# Tuning a minibinder against a bacterial four-helix bundle protein

The target, a bacterial four-helix bundle protein: MNGGGPTSEKSYAFALKIIEVWKDLQYSKKEYVLSRQLLRFGTSIGANVEEASAGLSRADFAAKLGIASREARETRYWLRLLRDSRYLETTVAGSMLRDCEELIRLLSASVKSLQSSLNVNRRPRPRTRKSGHRQLNT

The starting minibinder, 84 residues long: MTKAEELEEEIEKAEEKFEKEMEKLEKELKKLIKSMGPELSEEDKKKRNKVLEKMTKLHREFEEEEDELNELIEFAREAEEEER

Co-folded model of the target and the binder:
Amino acid sequence: MNGGGPTSEKSYAFALKIIEVWKDLQYSKKEYVLSRQLLRFGTSIGANVEEASAGLSRADFAAKLGIASREARETRYWLRLLRDSRYLETTVAGSMLRDCEELIRLLSASVKSLQSSLNVNRRPRPRTRKSGHRQLNT
Amino acid sequence: MTKAEELEEEIEKAEEKFEKEMEKLEKELKKLIKSMGPELSEEDKKKRNKVLEKMTKLHREFEEEEDELNELIEFAREAEEEER
């Protein structure tokens, strides 16, 4: 998990890129409101992936990956907003969004796979449309 | 309805309200940015930033409400599972 799996490696690399974009927004663009949200959600993806690998049960593991998936979709929203408000150049935002979309795909696939193997369990909720629209358990 | 189901409905209503208000702000931002030239004046930046601050505040308020409700939902579900 620590630097071994693709999701762990990619989420860590993404967090480093988030920090660099955050620095540019803070120091070059003097943007403090959106950048705080970007940093918070963008670095939380990897933190939850790491915490999932330390979990003691499959249900806990699935719940933590569900949180990471929600954080990735939240990060995508803030990146779009920074692009559309002209705080981020289109090429920088595009690169970050591609990486973020890849993480969303990896995390969604992992959650689906775990949910299939846990179908007899009472699931911890990553809530879906009914309870979280845009994702629940934010 | 169970307690958890009641709380789930409450969070869905909060989400719907959040989505509607955020959509209004997103449309306001889009119109505002579209009306600006390729270079943003300081006045343009202030107008943009006021809308962004509203959006961030709305997002945080929803996030706090959602976190509180989710904690209550998890507690209610655990109690219901113990009854089973």

The site is mostly helical. It offers aromatic and aliphatic side chains, including target V33, L34, F41, Y77, W78 and L81, alongside charged R40, R70 and E74. Beyond S85, it continues into a loop bearing R86 and Y87. The binder meets this surface with two helices and their connecting loop.

All structures here, and all verdicts on binding, are computed rather than measured. Each candidate is built on the best design so far, and its substitutions carry forward only if it does better.

## The helical face and its surroundings

Problem: Binder M55 rests against target L81. Is the M55A variant a poorer binder than the starting design?

Solution: No, it is predicted to be better, and M55A is kept. Alanine only grazes target W78 and L81, but the binder shifts, bringing its F18 against target Y77 and its L29 against target L81 and D84. Less bulk may allow a better fit, despite lost hydrogen bonds to target Y77 and E74.

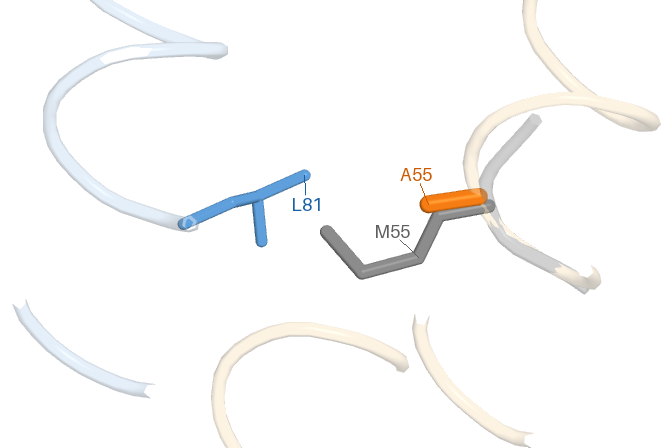
M55A beside target L81, with the old side chain gray, the new one orange and the target blue. Dashes in these pictures mark polar contacts in a single prediction; some don't hold up in repeat predictions, and the text doesn't count them.

Problem: Binder E63 forms a salt bridge with target R40, close to the like charge of E74. Does E63F favour or disfavour binding?

Solution: It strongly disfavours predicted binding. The ring lies against target R70 and E74, apparently a poor exchange for the salt bridge.

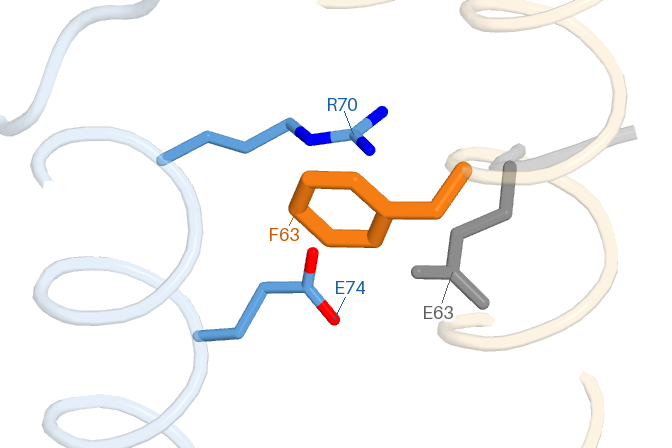
E63F with target R70 and E74.

Problem: Binder E81 makes no lasting contact with the target. Would E81I be a gain or a loss for binding?

Solution: Neither, as modelled. Isoleucine also stays off the target, which probably explains the tie.

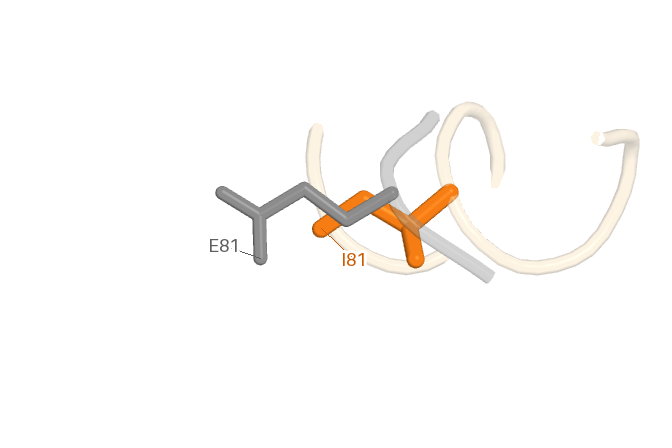
E81I, with no target residue near enough to show.

Problem: Binder F18 leans on target Y77. Is the F18Y variant a poorer binder than the best design so far?

Solution: Yes, it is predicted to be far poorer. This candidate cannot be placed reliably on the target, so its contacts are unknown. The added hydroxyl may be hard to accommodate, but that is a guess.

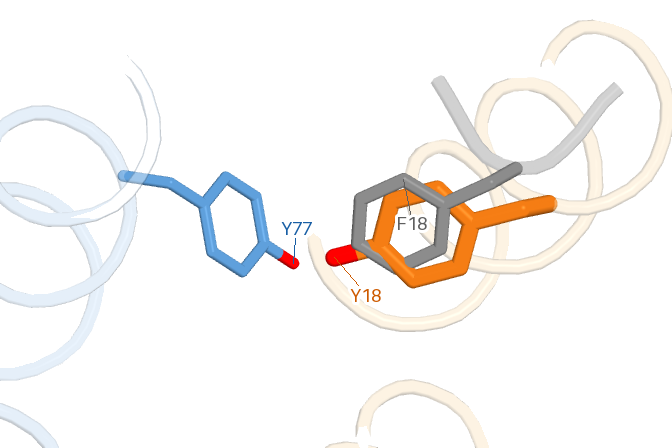
F18Y with target Y77.

Problem: Binder E19 just brushes target Y77. Does E19R favour or disfavour binding?

Solution: It disfavours modelled binding. Arginine finds no steady partner, while binder F18 and L29 slip off target Y77 and L81, respectively. The charge reversal may act indirectly, through the binder's position.

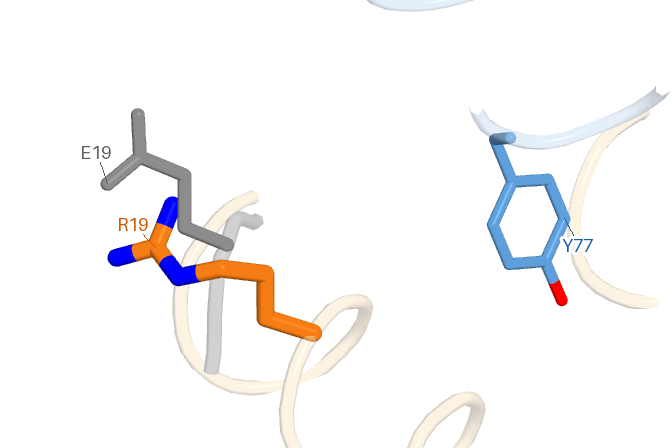
E19R with target Y77.

Problem: Binder H59 sits against target F41 and W78, and binder R77 skims target P124 and R125. Would H59T with R77K be a gain or a loss?

Solution: A predicted loss. Threonine still touches both rings, and lysine has no lasting contact. Threonine may fill the space less well than histidine, though this candidate cannot separate the two substitutions.

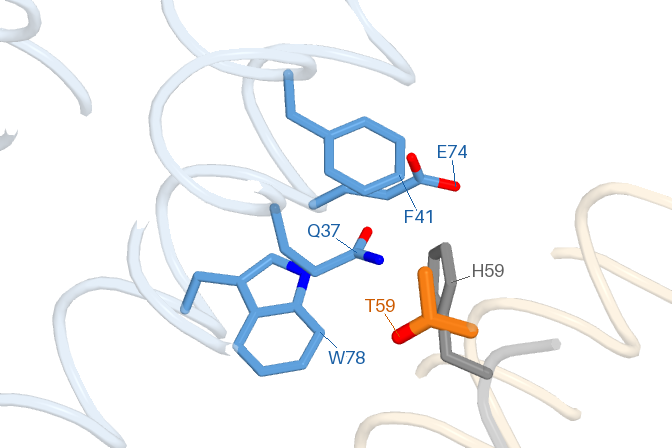
H59T with target Q37, F41, E74 and W78.

Problem: Binder E63 still pairs with target R40. Is the E63Y variant a poorer binder than the best design so far?

Solution: Yes, a poorer one by prediction. Tyrosine lies against target R70 and E74 and hydrogen-bonds to the latter. That bond may soften the loss relative to phenylalanine, but both rings give up the salt bridge.

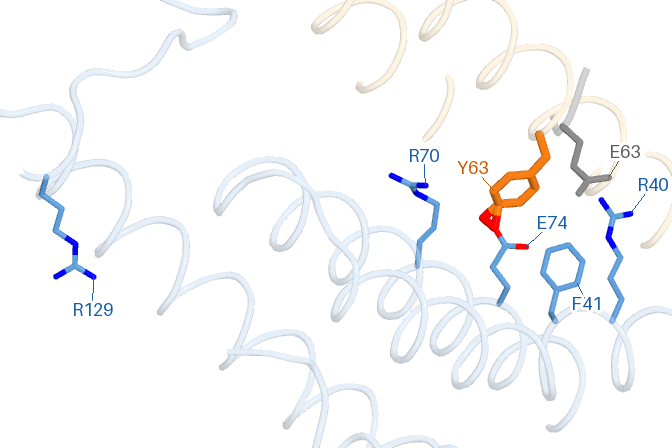
E63Y with target R40, F41, R70 and E74.

## The target's loop and Y77

Problem: Binder R48 lies along target S85 and Y87, hydrogen-bonding to the S85 backbone and to Y87. Does R48Y favour or disfavour binding?

Solution: It is predicted to disfavour binding heavily. No trustworthy arrangement of the complex emerges. Plausibly, a rigid ring cannot reproduce arginine's reach and multiple hydrogen-bond donors.

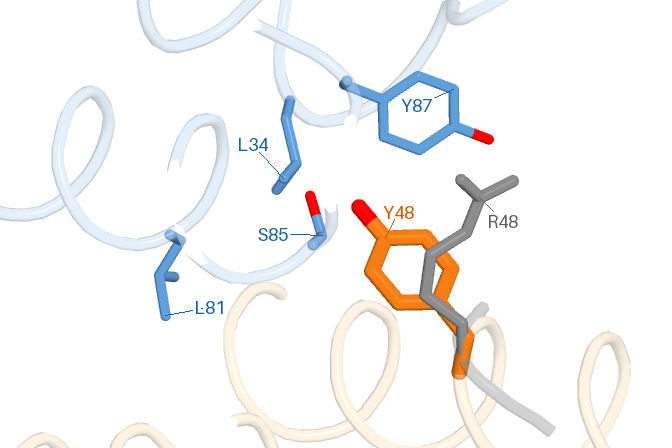
R48Y, overlaid on the earlier pose, with target L34, L81, S85 and Y87.

Problem: Binder M22 rests on target Y77. Would M22Q be a gain or a loss for binding?

Solution: A large predicted gain, and M22Q joins M55A. Glutamine keeps the packing and adds a backbone hydrogen bond with target Y77. Binder L52 regains target L81, while binder F18 leaves target Y77. A similarly long side chain with a polar tip probably suits this partly polar spot.

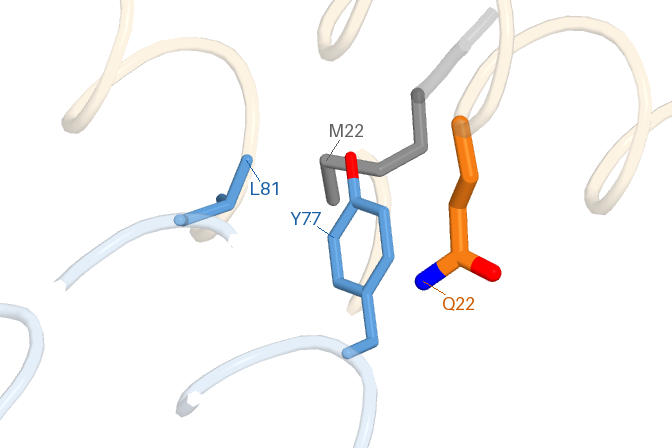
M22Q with target Y77 and L81.

## The edges of the interface

Problem: Binder F62 has no steady partner, and binder R77 sits near the like charge of target R122. Is the candidate with F62Y and R77W a poorer binder?

Solution: Yes, it is computed to be poorer. Y62 stays unengaged, while tryptophan meets target R122 and P126. The shifted binder loses the Q22 hydrogen bond and L52's contact with target L81, which may outweigh the new packing. Neither substitution can be blamed alone.

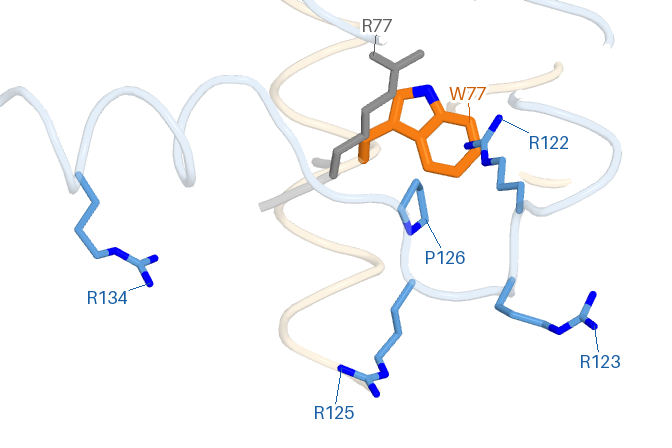
R77W with target R122, R123, R125 and P126.

Problem: Binder L29 touches target L81, D84 and S85, and binder E66 forms a salt bridge with target R70. Does L29I with E66H favour or disfavour binding?

Solution: It does neither in the prediction. Isoleucine retains only target S85, and histidine drops the salt bridge. The contacts do not explain why these losses cost so little.

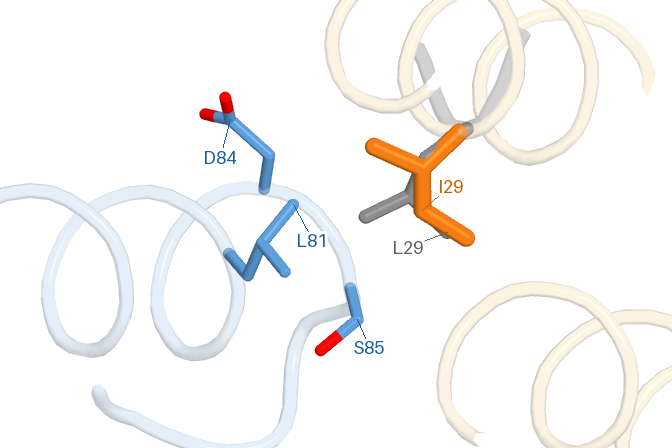
L29I with target L81, D84 and S85.

Problem: Binder I33 contacts target S85 and R86, with a backbone hydrogen bond to R86. Would I33V be a gain or a loss?

Solution: Neither is predicted. The shorter valine lets go of target S85 but keeps both interactions with R86, which seems sufficient.

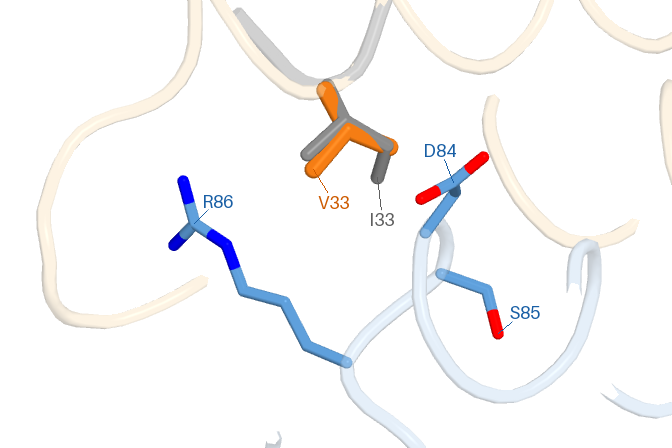
I33V with target D84, S85 and R86.

Problem: Binder R77 remains near target R122. Does R77K alone make a poorer binder than the best design so far?

Solution: No, an equivalent one, as modelled. Lysine makes no lasting contact. This points to H59T as the source of the earlier paired loss, although that candidate lacked M22Q.

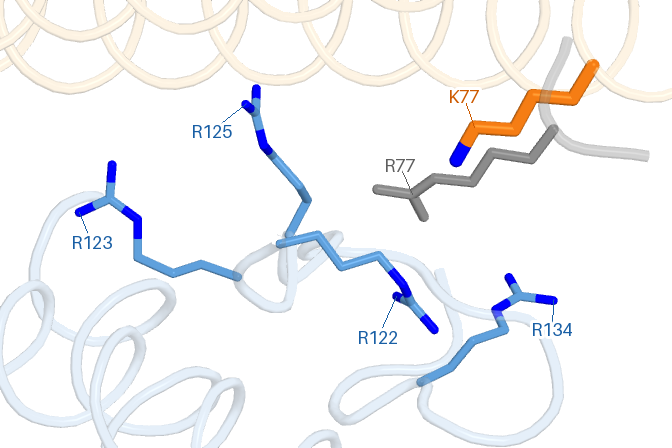
R77K with target R122, R123, R125 and R134.

Problem: Binder E66 pairs with target R70. Does E66D favour or disfavour binding?

Solution: It is expected to do neither. Aspartate is shorter but preserves the charge and the salt bridge, so presumably little changes.

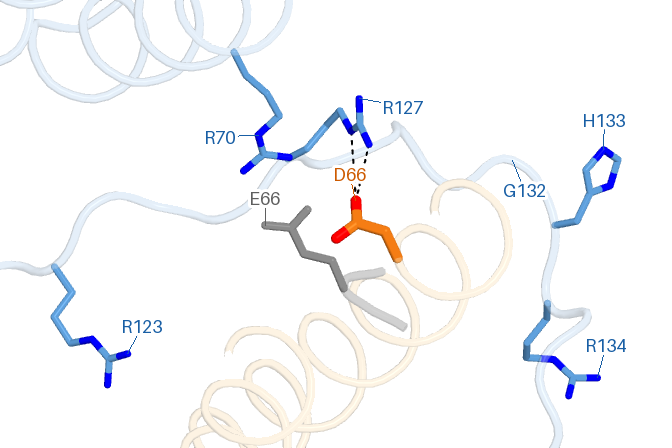
E66D with target residues including R70, R123 and R127.

## From the target's loop back to its helices

Problem: Binder L52 nestles among target L34, L81, S85 and Y87. Would L52M be a gain or a loss for binding?

Solution: Neither, by computation. Methionine trades target L81 for E31 and keeps the rest, suggesting that either nonpolar side chain can cover this patch.

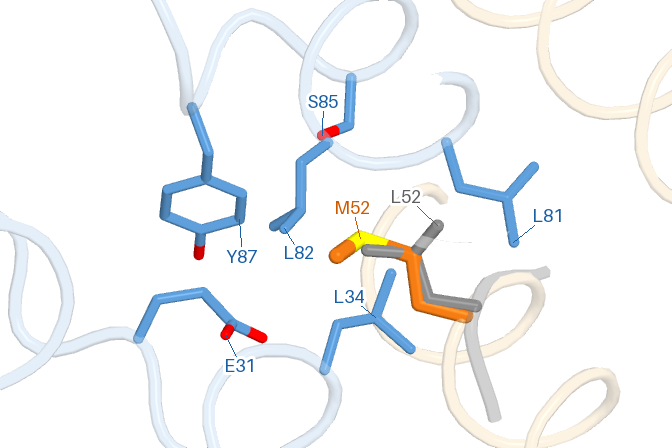
L52M with target E31, L34, L81, S85 and Y87.

Problem: Binder N49 hydrogen-bonds to target Y87, and binder T56 touches target V33 and W78. Is the candidate with N49D and T56V a poorer binder?

Solution: No, it is predicted to be better, and both substitutions are kept. Aspartate retains the hydrogen bond, and valine adds target Q37 to threonine's contacts. A charged acceptor may suit the tyrosine hydroxyl, and valine's extra methyl may suit its greasy neighbours. Either or both could be responsible.

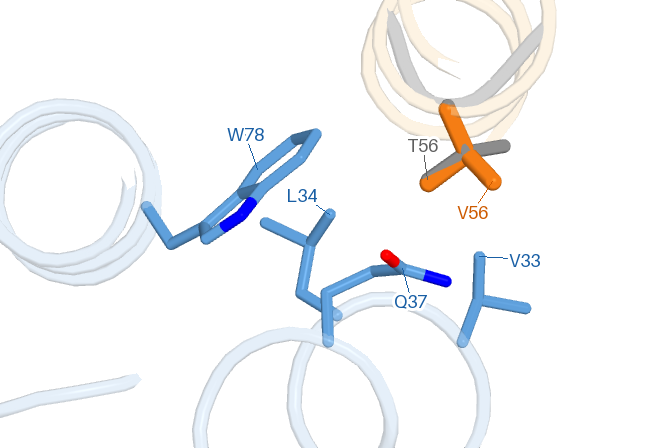
T56V with target V33, L34, Q37 and W78.

Problem: Binder R48 packs and hydrogen-bonds with both target S85 and Y87. Does R48K favour or disfavour binding?

Solution: It disfavours predicted binding. Lysine still bonds to the target's S85 backbone and touches Y87, but loses the Y87 hydrogen bond and the S85 packing. Positive charge alone appears insufficient without arginine's broad, flat head.

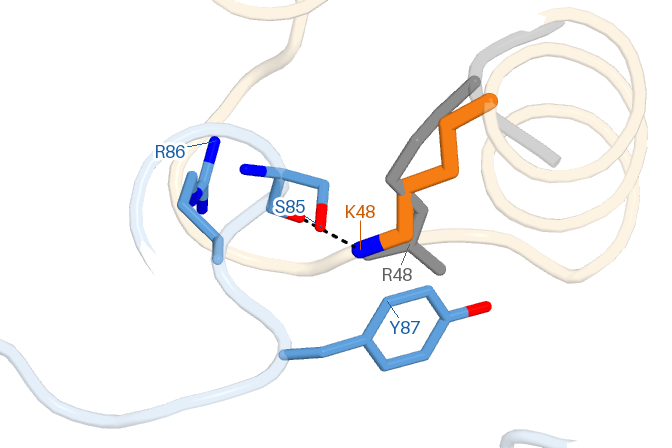
R48K with target S85, R86 and Y87.

Problem: Binder L25 only grazes target Y77. Would L25K be a gain or a loss for binding?

Solution: Neither one, as modelled. Lysine's contact is just as slight, probably leaving little at stake, though binder E26 moves its packing from target Y77 to L81.

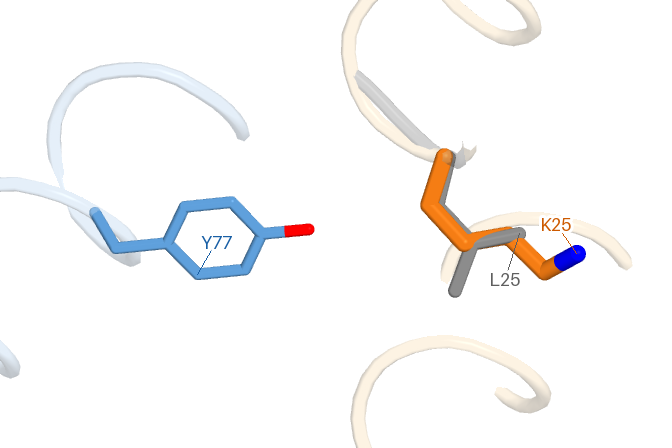
L25K with target Y77.

## The whole interface

The best design overall carries M22Q, N49D, M55A and T56V: MTKAEELEEEIEKAEEKFEKEQEKLEKELKKLIKSMGPELSEEDKKKRDKVLEKAVKLHREFEEEEDELNELIEFAREAEEEER

It is predicted to bind far better than the starting design, and its interface is modelled with confidence.

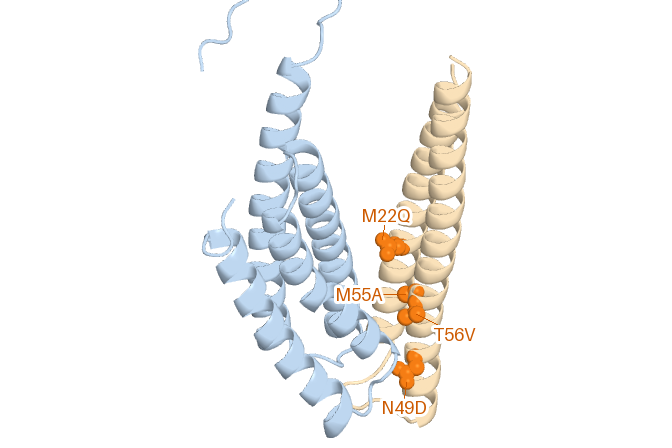
The final complex, with the target pale blue, the binder pale orange and the substituted side chains as orange spheres.

At the target's S85 to Y87 stretch, the predictions favour arginine at binder position 48, leucine or methionine at 52, and isoleucine or valine at 33. They also favour the combination of aspartate at 49, facing target Y87, and valine at 56, facing target V33 and W78.

Along the target's helices, they favour glutamine at binder position 22 against target Y77, a small alanine at 55, glutamate at 63 for target R40, and probably histidine at 59 against target F41 and W78. Binder positions 25, 29, 66 and 81 tolerate the substitutions tried, and 77 accepts lysine.

The predicted liabilities in the binder are aromatic rings at 63, tyrosine at 18 or 48, lysine at 48, arginine at 19, and F62Y combined with R77W. On this surface, the predictions reward well-placed polar partners and a close fit more than added bulk.